# Substitutions in a nanobody against a TGS domain-containing protein

The target was a bacterial TGS domain-containing protein: MEEPGLNRVIRAGYELLNLQTYFTAGPNEVRAWTIRVGSTAPEAAAVIHTDFQKGFIRAEVIGFEDYVTHRGEQGAKDAGRWRLEGKEYVVADGDVIHFRFNV

The starting nanobody, numbered sequentially along its chain, was: DVQLVESGGGLVQPGGSLRLSCAASGFTSSIDSMSWFRQAPGKEREFIGAIQIRSGLAYYADSEKGRFTISRDNSKNTLYLQMNSLRPEDTAVYYCAAEEASPDPYLGAIVYWGQGTLVTVSS

Modelled complex:
């Protein structure tokens, strides 16, 4: 962000509304998703589509720092930083998540 | 085609042990994990755990602690579930599954299911 003032307004809005961000990463793109702080993995999945929550099996999670440090999903997996988390996992800000769901 | 054939189910007494096998064939390179599930009568299918094919690391649902072990024999492409200290509550049809990652992270995983093997834990 080249606009420092806009970043501050966005961050302040997120804090005021108790919001945080997680990411989904595909072969061609990374997307950011906004959730309430304290959301469980199924609740976070529902932001993408209710079917993700309804058919939730598990979340495959890499923390933001690990994703950056190890240069993506494969690097994080090779470093042992890739995790499987269940229905009670509370999503952390910046998590890179791949939901596995069954519909 | 991907095929999964479970075996090893049967009647076992409480406190007993049982090892389930899942013979797999027809895997593509996009198959990245294998899993065990179970479905007790009148209940939804329940995830037990998974093994990542590349790393060999096994992961278990929070509800399964210490009694079940997942392993895989790469040379035979066979997944195992070792169940110890069995209880009547473990009575269920046990399913092997293989999961294919979608290149689109917004589509569900393609899941290939076996036919299941019945485990009955009863005195």
């Amino acid at each position: 962000m080249e606009e420092p003032g806009l970043n501050r307004v966005i961050r302040a809005g997120y804090e005021l509304l108790n919001l945080q961000t997680y990411f989904t990463a595909g072969p061609n793109e990374v997307r950011a998703w906004t959730i309430r702080v304290g959301s469980t993995a199924p609740e976070a999945a529902a932001v993408i589509h209710t079917d993700f929550q309804k058919g939730f099996i598990r979340a495959e999670v890499i923390g933001f720092e690990d994703y950056v440090t190890h240069r993506g999903e494969q690097g994080a997996k090779d470093a042992g930083r890739w995790r499987l988390e269940g229905k009670e996992y509370v999503v952390a800000d910046g998590d890179v998540i791949h939901f596995r769901f069954n519909v | 085609d991907v095929q999964l054939v479970e075996s090893g189910g049967g009647l076992v007494q409480p406190g007993g042990s049982l090892r389930l096998s899942c013979a797999a064939s027809g895997f593509t390179s996009s198959i990245d994990s294998m899993s065990w599930f179970r479905q007790a009568p009148g209940k939804e299918r329940e995830f037990i755990g998974a093994i990542q094919i590349r790393s060999g690391l096994a992961y278990y649902a929070d509800s399964e602690k210490g009694r079940f072990t997942i392993s895989r024999d790469n040379s035979k492409n066979t997944l195992y579930l070792q169940m110890n200290s069995l209880r009547p509550e473990d009575t269920a049809v046990y399913y092997c599954a293989a999961e294919e990652a979608s290149p689109d992270p917004y589509l569900g995983a393609i899941v290939y299911w076996g036919q299941g093997t019945l485990v009955t834990v009863s005195s």

All structures and outcomes here came from computed predictions, not from measurements of affinity.

## Round 1: R54Q+Y106Q

The binder was changed by R54Q+Y106Q, and predicted binding suffered. The pair removed a positive charge from CDR2 and an aromatic ring from CDR3. Neither the starting design nor the variant could be placed reliably on the target, so contacts could not explain the loss. The starting design remained the baseline.

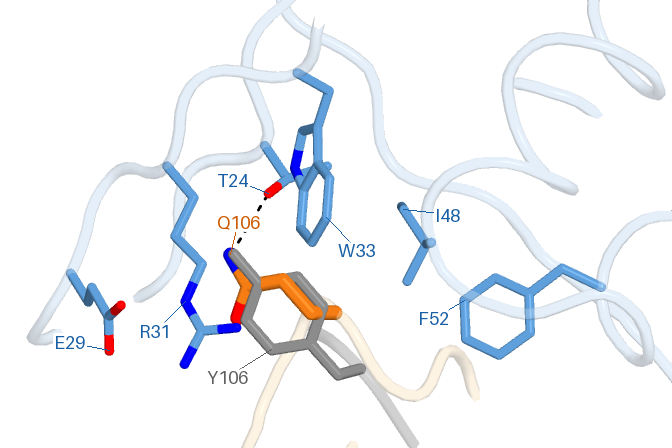
Y106Q near target T24, E29, R31, W33, I48 and F52, with the old side chain gray, the new one orange and target residues blue. Here and below, any dashes link polar atoms that lie close in one sampled model; some don't hold up in repeat predictions, and the text doesn't count them.

## Round 2: S35Q+R54T

Modelled binding deteriorated after S35Q+R54T. A small CDR1 serine became a longer amide, and the CDR2 arginine became short and neutral. Again there was no trustworthy complex to interpret, and both substitutions were dropped.

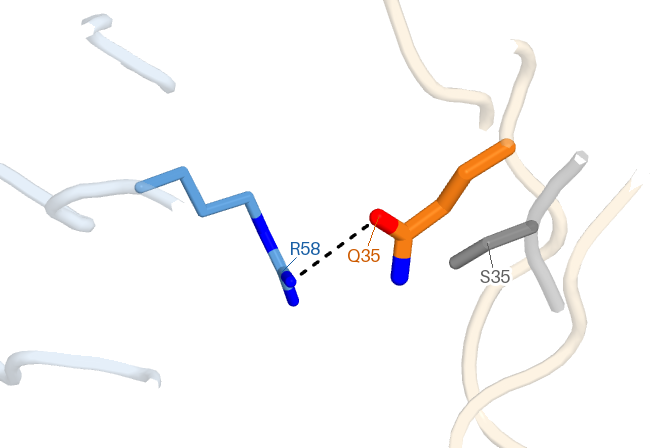
S35Q shown with target R58.

## Round 3: E99M+P105V

Compared with the baseline, E99M+P105V produced looser predicted binding. CDR3 lost a negative charge and a proline's backbone constraint in exchange for two hydrophobic side chains. With the binder's placement still uncertain, neither substitution could be singled out, and neither was kept.

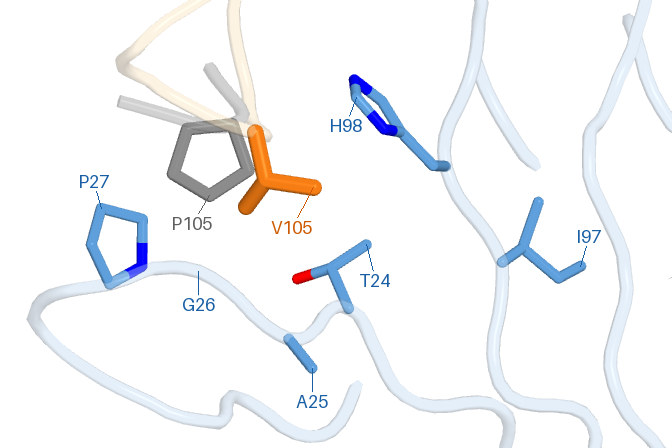
P105V shown with target T24 to P27, I97 and H98.

## Round 4: A109I

Grafting A109I onto the baseline improved its predicted grip on the target. A credible complex appeared for the first time, in which the new CDR3 isoleucine rested against target I57 and its backbone hydrogen-bonded to that of target F101. Alanine has the same backbone groups, so the advantage probably came from the larger hydrophobic side chain steadying the loop against the target's strands. This variant became the baseline.

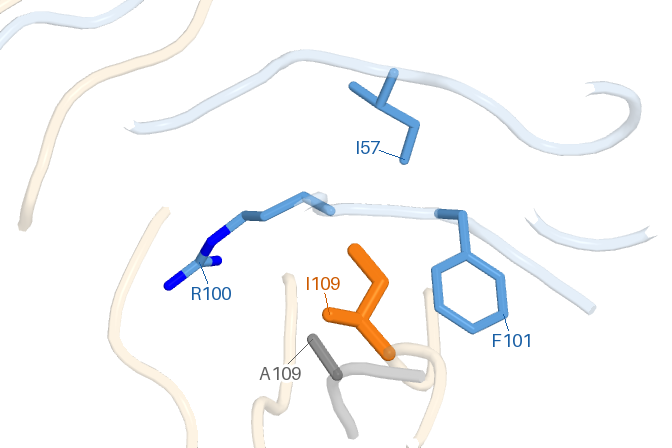
A109I shown with target I57, R100 and F101.

## Round 5: D104Y

D104Y was predicted to impair binding. The CDR3 aspartate had made no persistent contact with the target, yet with tyrosine there the binder's placement became uncertain. Lost contacts did not explain this, although the small acid may have supported the loop's shape. The baseline kept D104.

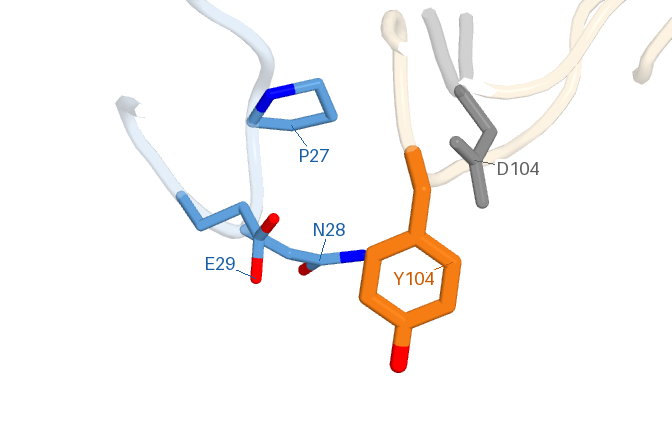
D104Y shown with target P27, N28 and E29.

## Round 6: E99D

What E99D did was sharply reduce predicted binding. Binder E99, in CDR3, had formed salt bridges with target R58 and R100, whereas the variant had no dependable binding mode. Aspartate keeps the charge but is one methylene shorter, which suggested that the acid needed glutamate's reach to engage these arginines. E99 stayed.

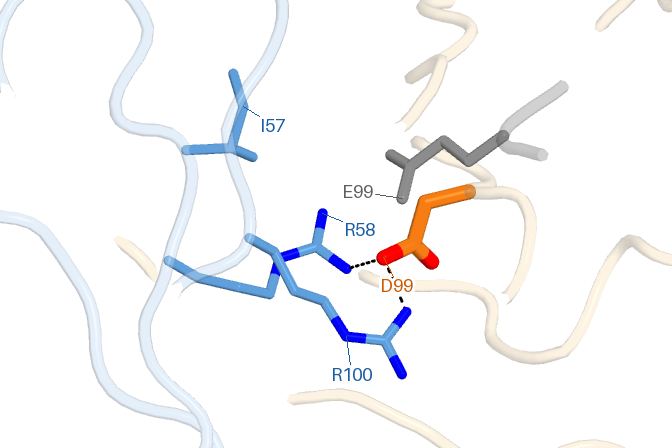
E99D shown with target I57, R58 and R100.

## Round 7: A101E+I109D

CDR3 was changed by A101E+I109D, and weaker computed binding followed. Binder A101 had only grazed target R100, while I109 had lain against target I57. The variant could not be positioned with confidence. Putting a carboxylate at a hydrophobic contact was a plausible cause, but A101E may also have contributed. The pair was discarded.

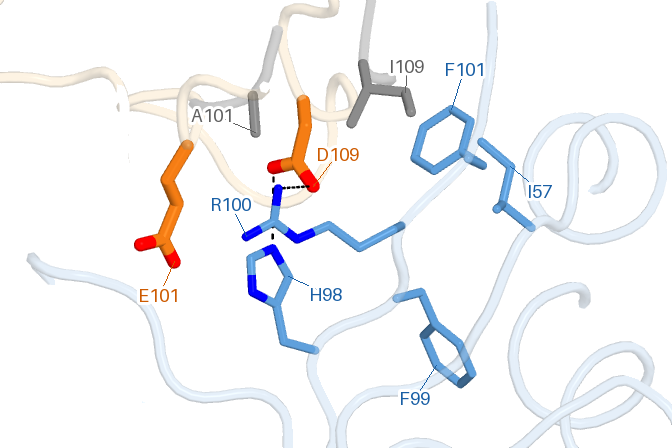
A101E+I109D shown with target I57 and H98 to F101.

## Round 8: Q52I+G108V

After Q52I+G108V, predicted binding deteriorated greatly. Binder Q52, in CDR2, had brushed target W82, and G108, in CDR3, had lightly touched target F101 and V103. The variant lost its well-defined placement. Either branched hydrophobic side chain might have crowded the interface or strained its loop, and the baseline was retained.

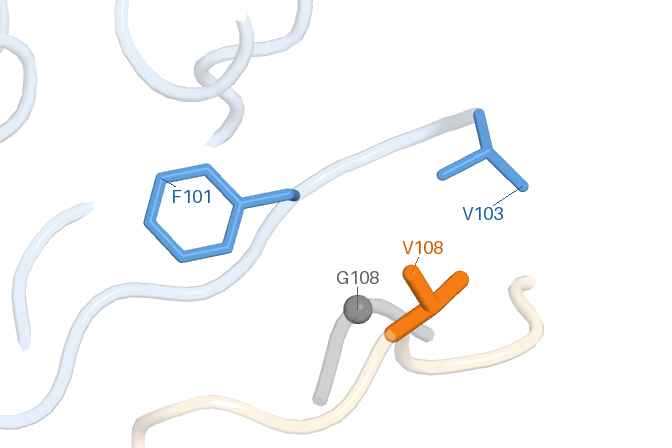
G108V shown with target F101 and V103.

## Round 9: P105G+G108S

Against the baseline, P105G+G108S produced much tighter predicted binding. In CDR3, P105 had pressed on target G26, whereas G105 only skimmed target A25, G26, P27 and H98. Position 108 went from marginal contact to a central role. The serine lay against target R100 and hydrogen-bonded to target H98 and R100, while its backbone bonded to H98 and paired with the backbones of target F99 and F101.

The binder also shifted. Its Q52 gained a hydrogen bond to target K77, and its L107 settled against target F52 and F101. In exchange, binder Y106 lost a hydrogen bond to target T24 and contact with target I48, and binder I109 left target I57.

Glycine's flexibility may have let the loop align with the target strand while serine's hydroxyl secured it, but the gain could be credited only to the pair. Both entered the baseline.

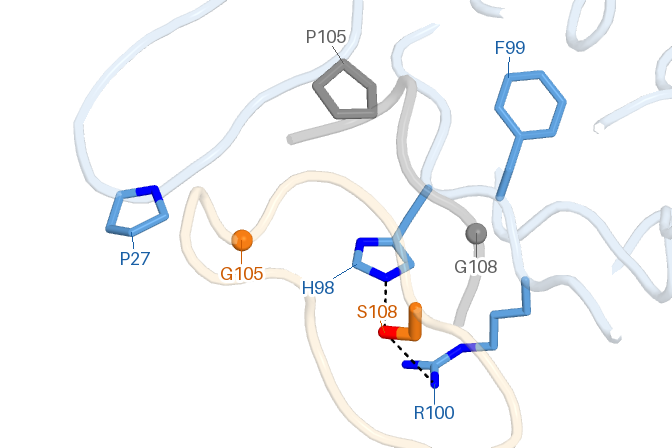
P105G+G108S shown with target P27, H98, F99 and R100, with the old binder overlaid on the new pose.

## Round 10: Y59M

Introducing Y59M left the baseline's modelled grip about the same. The CDR2 tyrosine had hydrogen-bonded to target R58 and E60 and leaned on target R58, W82 and L84. Methionine gave up those bonds but fitted against target E60, W82, R83 and L84. Meanwhile, binder Y106 gained contact with target G26 and E29, including a hydrogen bond to E29. The gains and losses may have cancelled, and Y59 was kept.

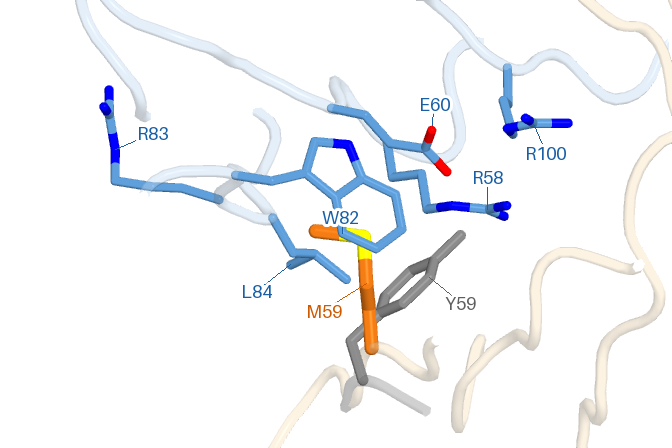
Y59M shown with target R58, E60, W82, R83, L84 and R100.

## Round 11: L107R

L107R brought a predicted impairment of binding. Both the CDR3 leucine and its replacement sat against target F52 and F101, so a change of partners was not the explanation. More likely, this aromatic patch offered too little compensation for stripping water from a charged side chain. Arginine was not adopted.

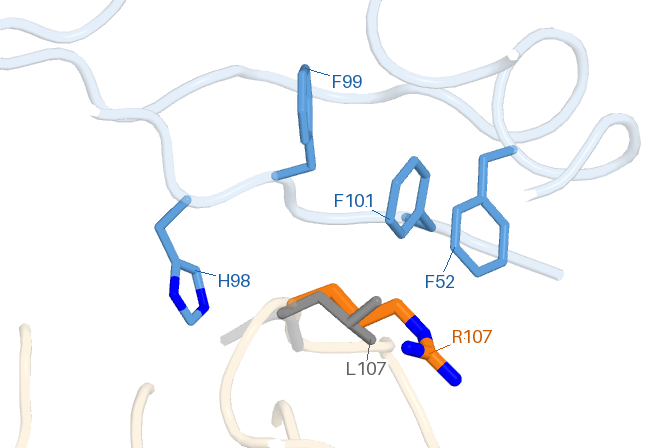
L107R shown with target F52, H98, F99 and F101.

## Round 12: G105Y

The effect of G105Y was to reduce expected binding. Tyrosine replaced glycine's glancing contacts with firmer contact on target P27, and neighbouring binder Y106 gained contact with target E29. The added packing did not pay, perhaps because this part of CDR3 needed glycine's small size or backbone freedom. G105 remained.

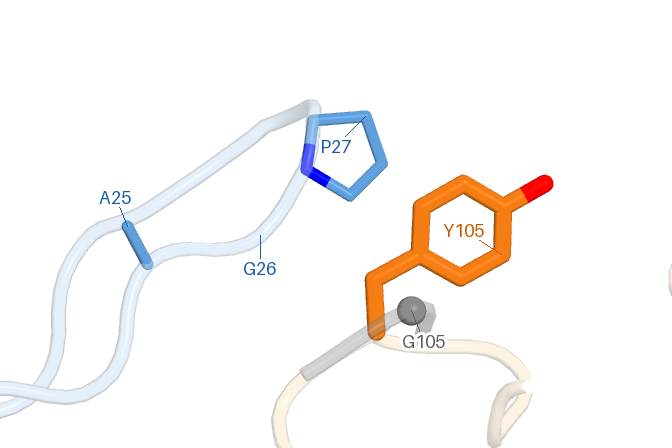
G105Y shown with target A25, G26 and P27.

## Round 13: G105P+I109A

The binder was changed by G105P+I109A, and a large predicted impairment followed. Binder G105 had skimmed the target around G26, and I109 had by then come to rest on target V103. Restoring both starting residues left no reliable complex. Since the variant still carried S108, that serine was evidently insufficient alone, although the costs of the two reversions could not be separated. The baseline stood.

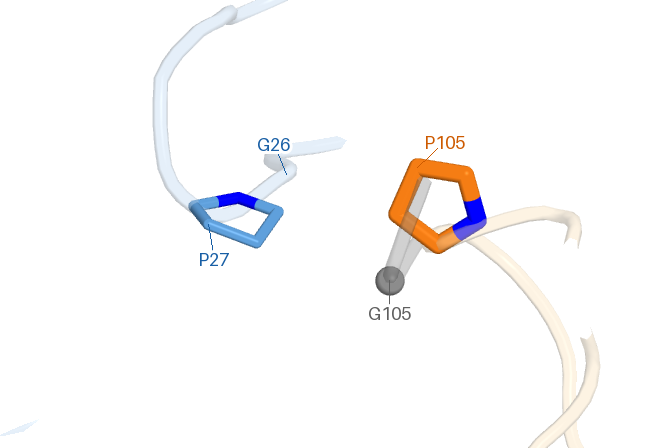
G105P shown with target G26 and P27.

## Round 14: S55D

Predicted binding improved after S55D. The CDR2 serine had had no lasting partner on the target, whereas aspartate formed a salt bridge with K77 on a target helix. The gain probably came from giving an idle position a charge complementary to that lysine. D55 joined the baseline.

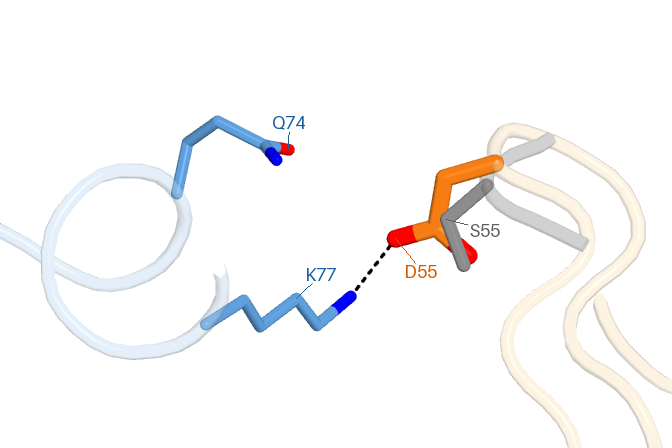
S55D shown with target Q74 and K77.

## Round 15: Y59M

Compared with the baseline now carrying D55, Y59M produced roughly equivalent predicted binding. Methionine nestled against target W82, R83 and L84, but tyrosine's hydrogen bonds to target R58 and E60 disappeared, as did the bond from binder Q52 to target K77. This second neutral result suggested that covering the nonpolar surface mattered more at position 59 than hydrogen bonding did. Tyrosine was again retained.

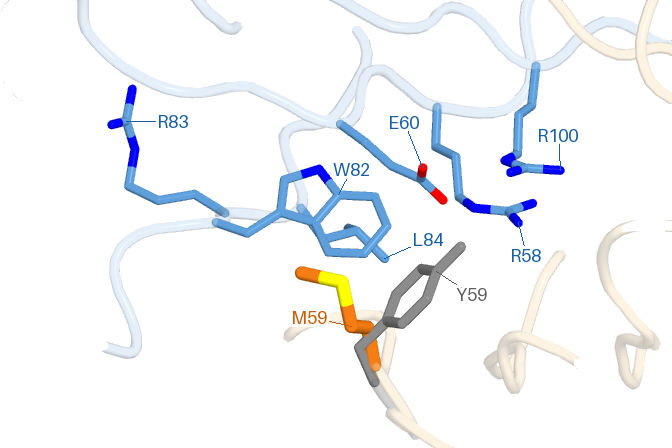
Y59M shown with target R58, E60, W82, R83, L84 and R100.

## Round 16: L107Y

Grafting L107Y onto the baseline strengthened its predicted grip. Like leucine, tyrosine lay against target F52 and F101, so the partners alone did not account for the gain. An aromatic ring plausibly matched the phenylalanines better than either the smaller leucine or the charged arginine had. Y107 was carried forward.

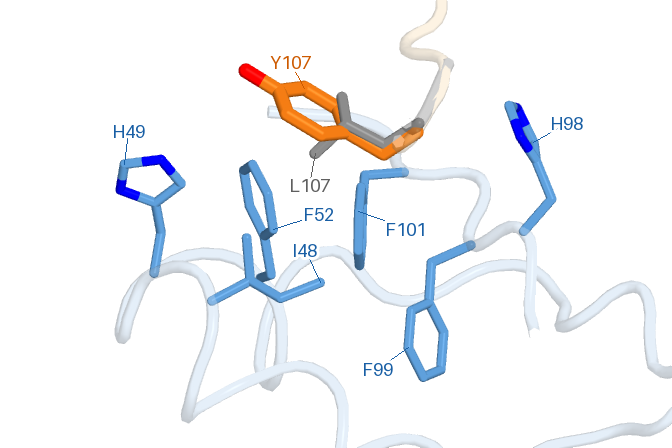
L107Y shown with target I48, H49, F52, H98, F99 and F101.

## The final design and the target's preferences

The best design carried S55D+P105G+L107Y+G108S+A109I and was predicted to bind far better than the start, with a confidently modelled interface.

Its sequence was: DVQLVESGGGLVQPGGSLRLSCAASGFTSSIDSMSWFRQAPGKEREFIGAIQIRDGLAYYADSEKGRFTISRDNSKNTLYLQMNSLRPEDTAVYYCAAEEASPDGYYSIIVYWGQGTLVTVSS

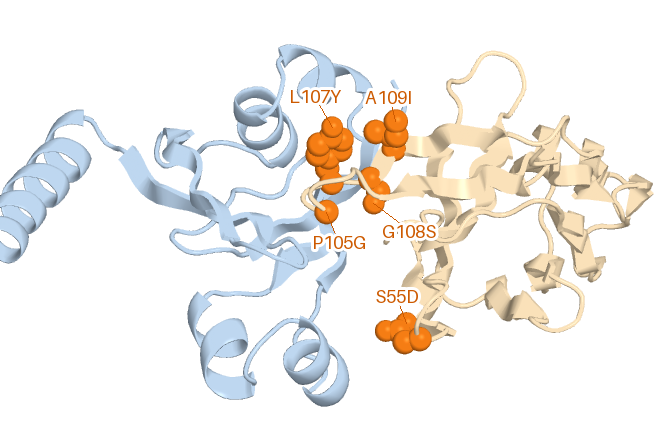
The whole final complex, with the target pale blue, the binder pale orange and side chains that differ from the start as orange spheres.

The predictions favored a CDR3 running along the target strand from H98 to F101. They preferred a flexible glycine at binder position 105, an aromatic ring at 107 against target F52 and F101, a small hydrogen-bonding serine at 108, and a hydrophobic isoleucine at 109 against target F101 and V103. Binder I110 ended up touching target I57 and pairing with the backbone of F101, as I109 once had, which suggested that the loop had slid by one residue. Binder Y106 covered target T24 to G26, E29 and R31. Framework F37 and F47, never varied, also met target I57.

Around this core, the models favored acids facing the target's basic residues: binder E99 with R58 and R100, binder D55 with K77, and the untested binder D32 with R100. In CDR2, Q52 and L57 also engaged target K77, and position 59 accepted either tyrosine or methionine over target W82 and L84.

The predictions argued against shortening binder E99, placing arginine at 107, or putting tyrosine at 104 or 105. Proline or valine at 105, valine at 108 and aspartate at 109 also appeared unfavorable, though that evidence came only from paired substitutions.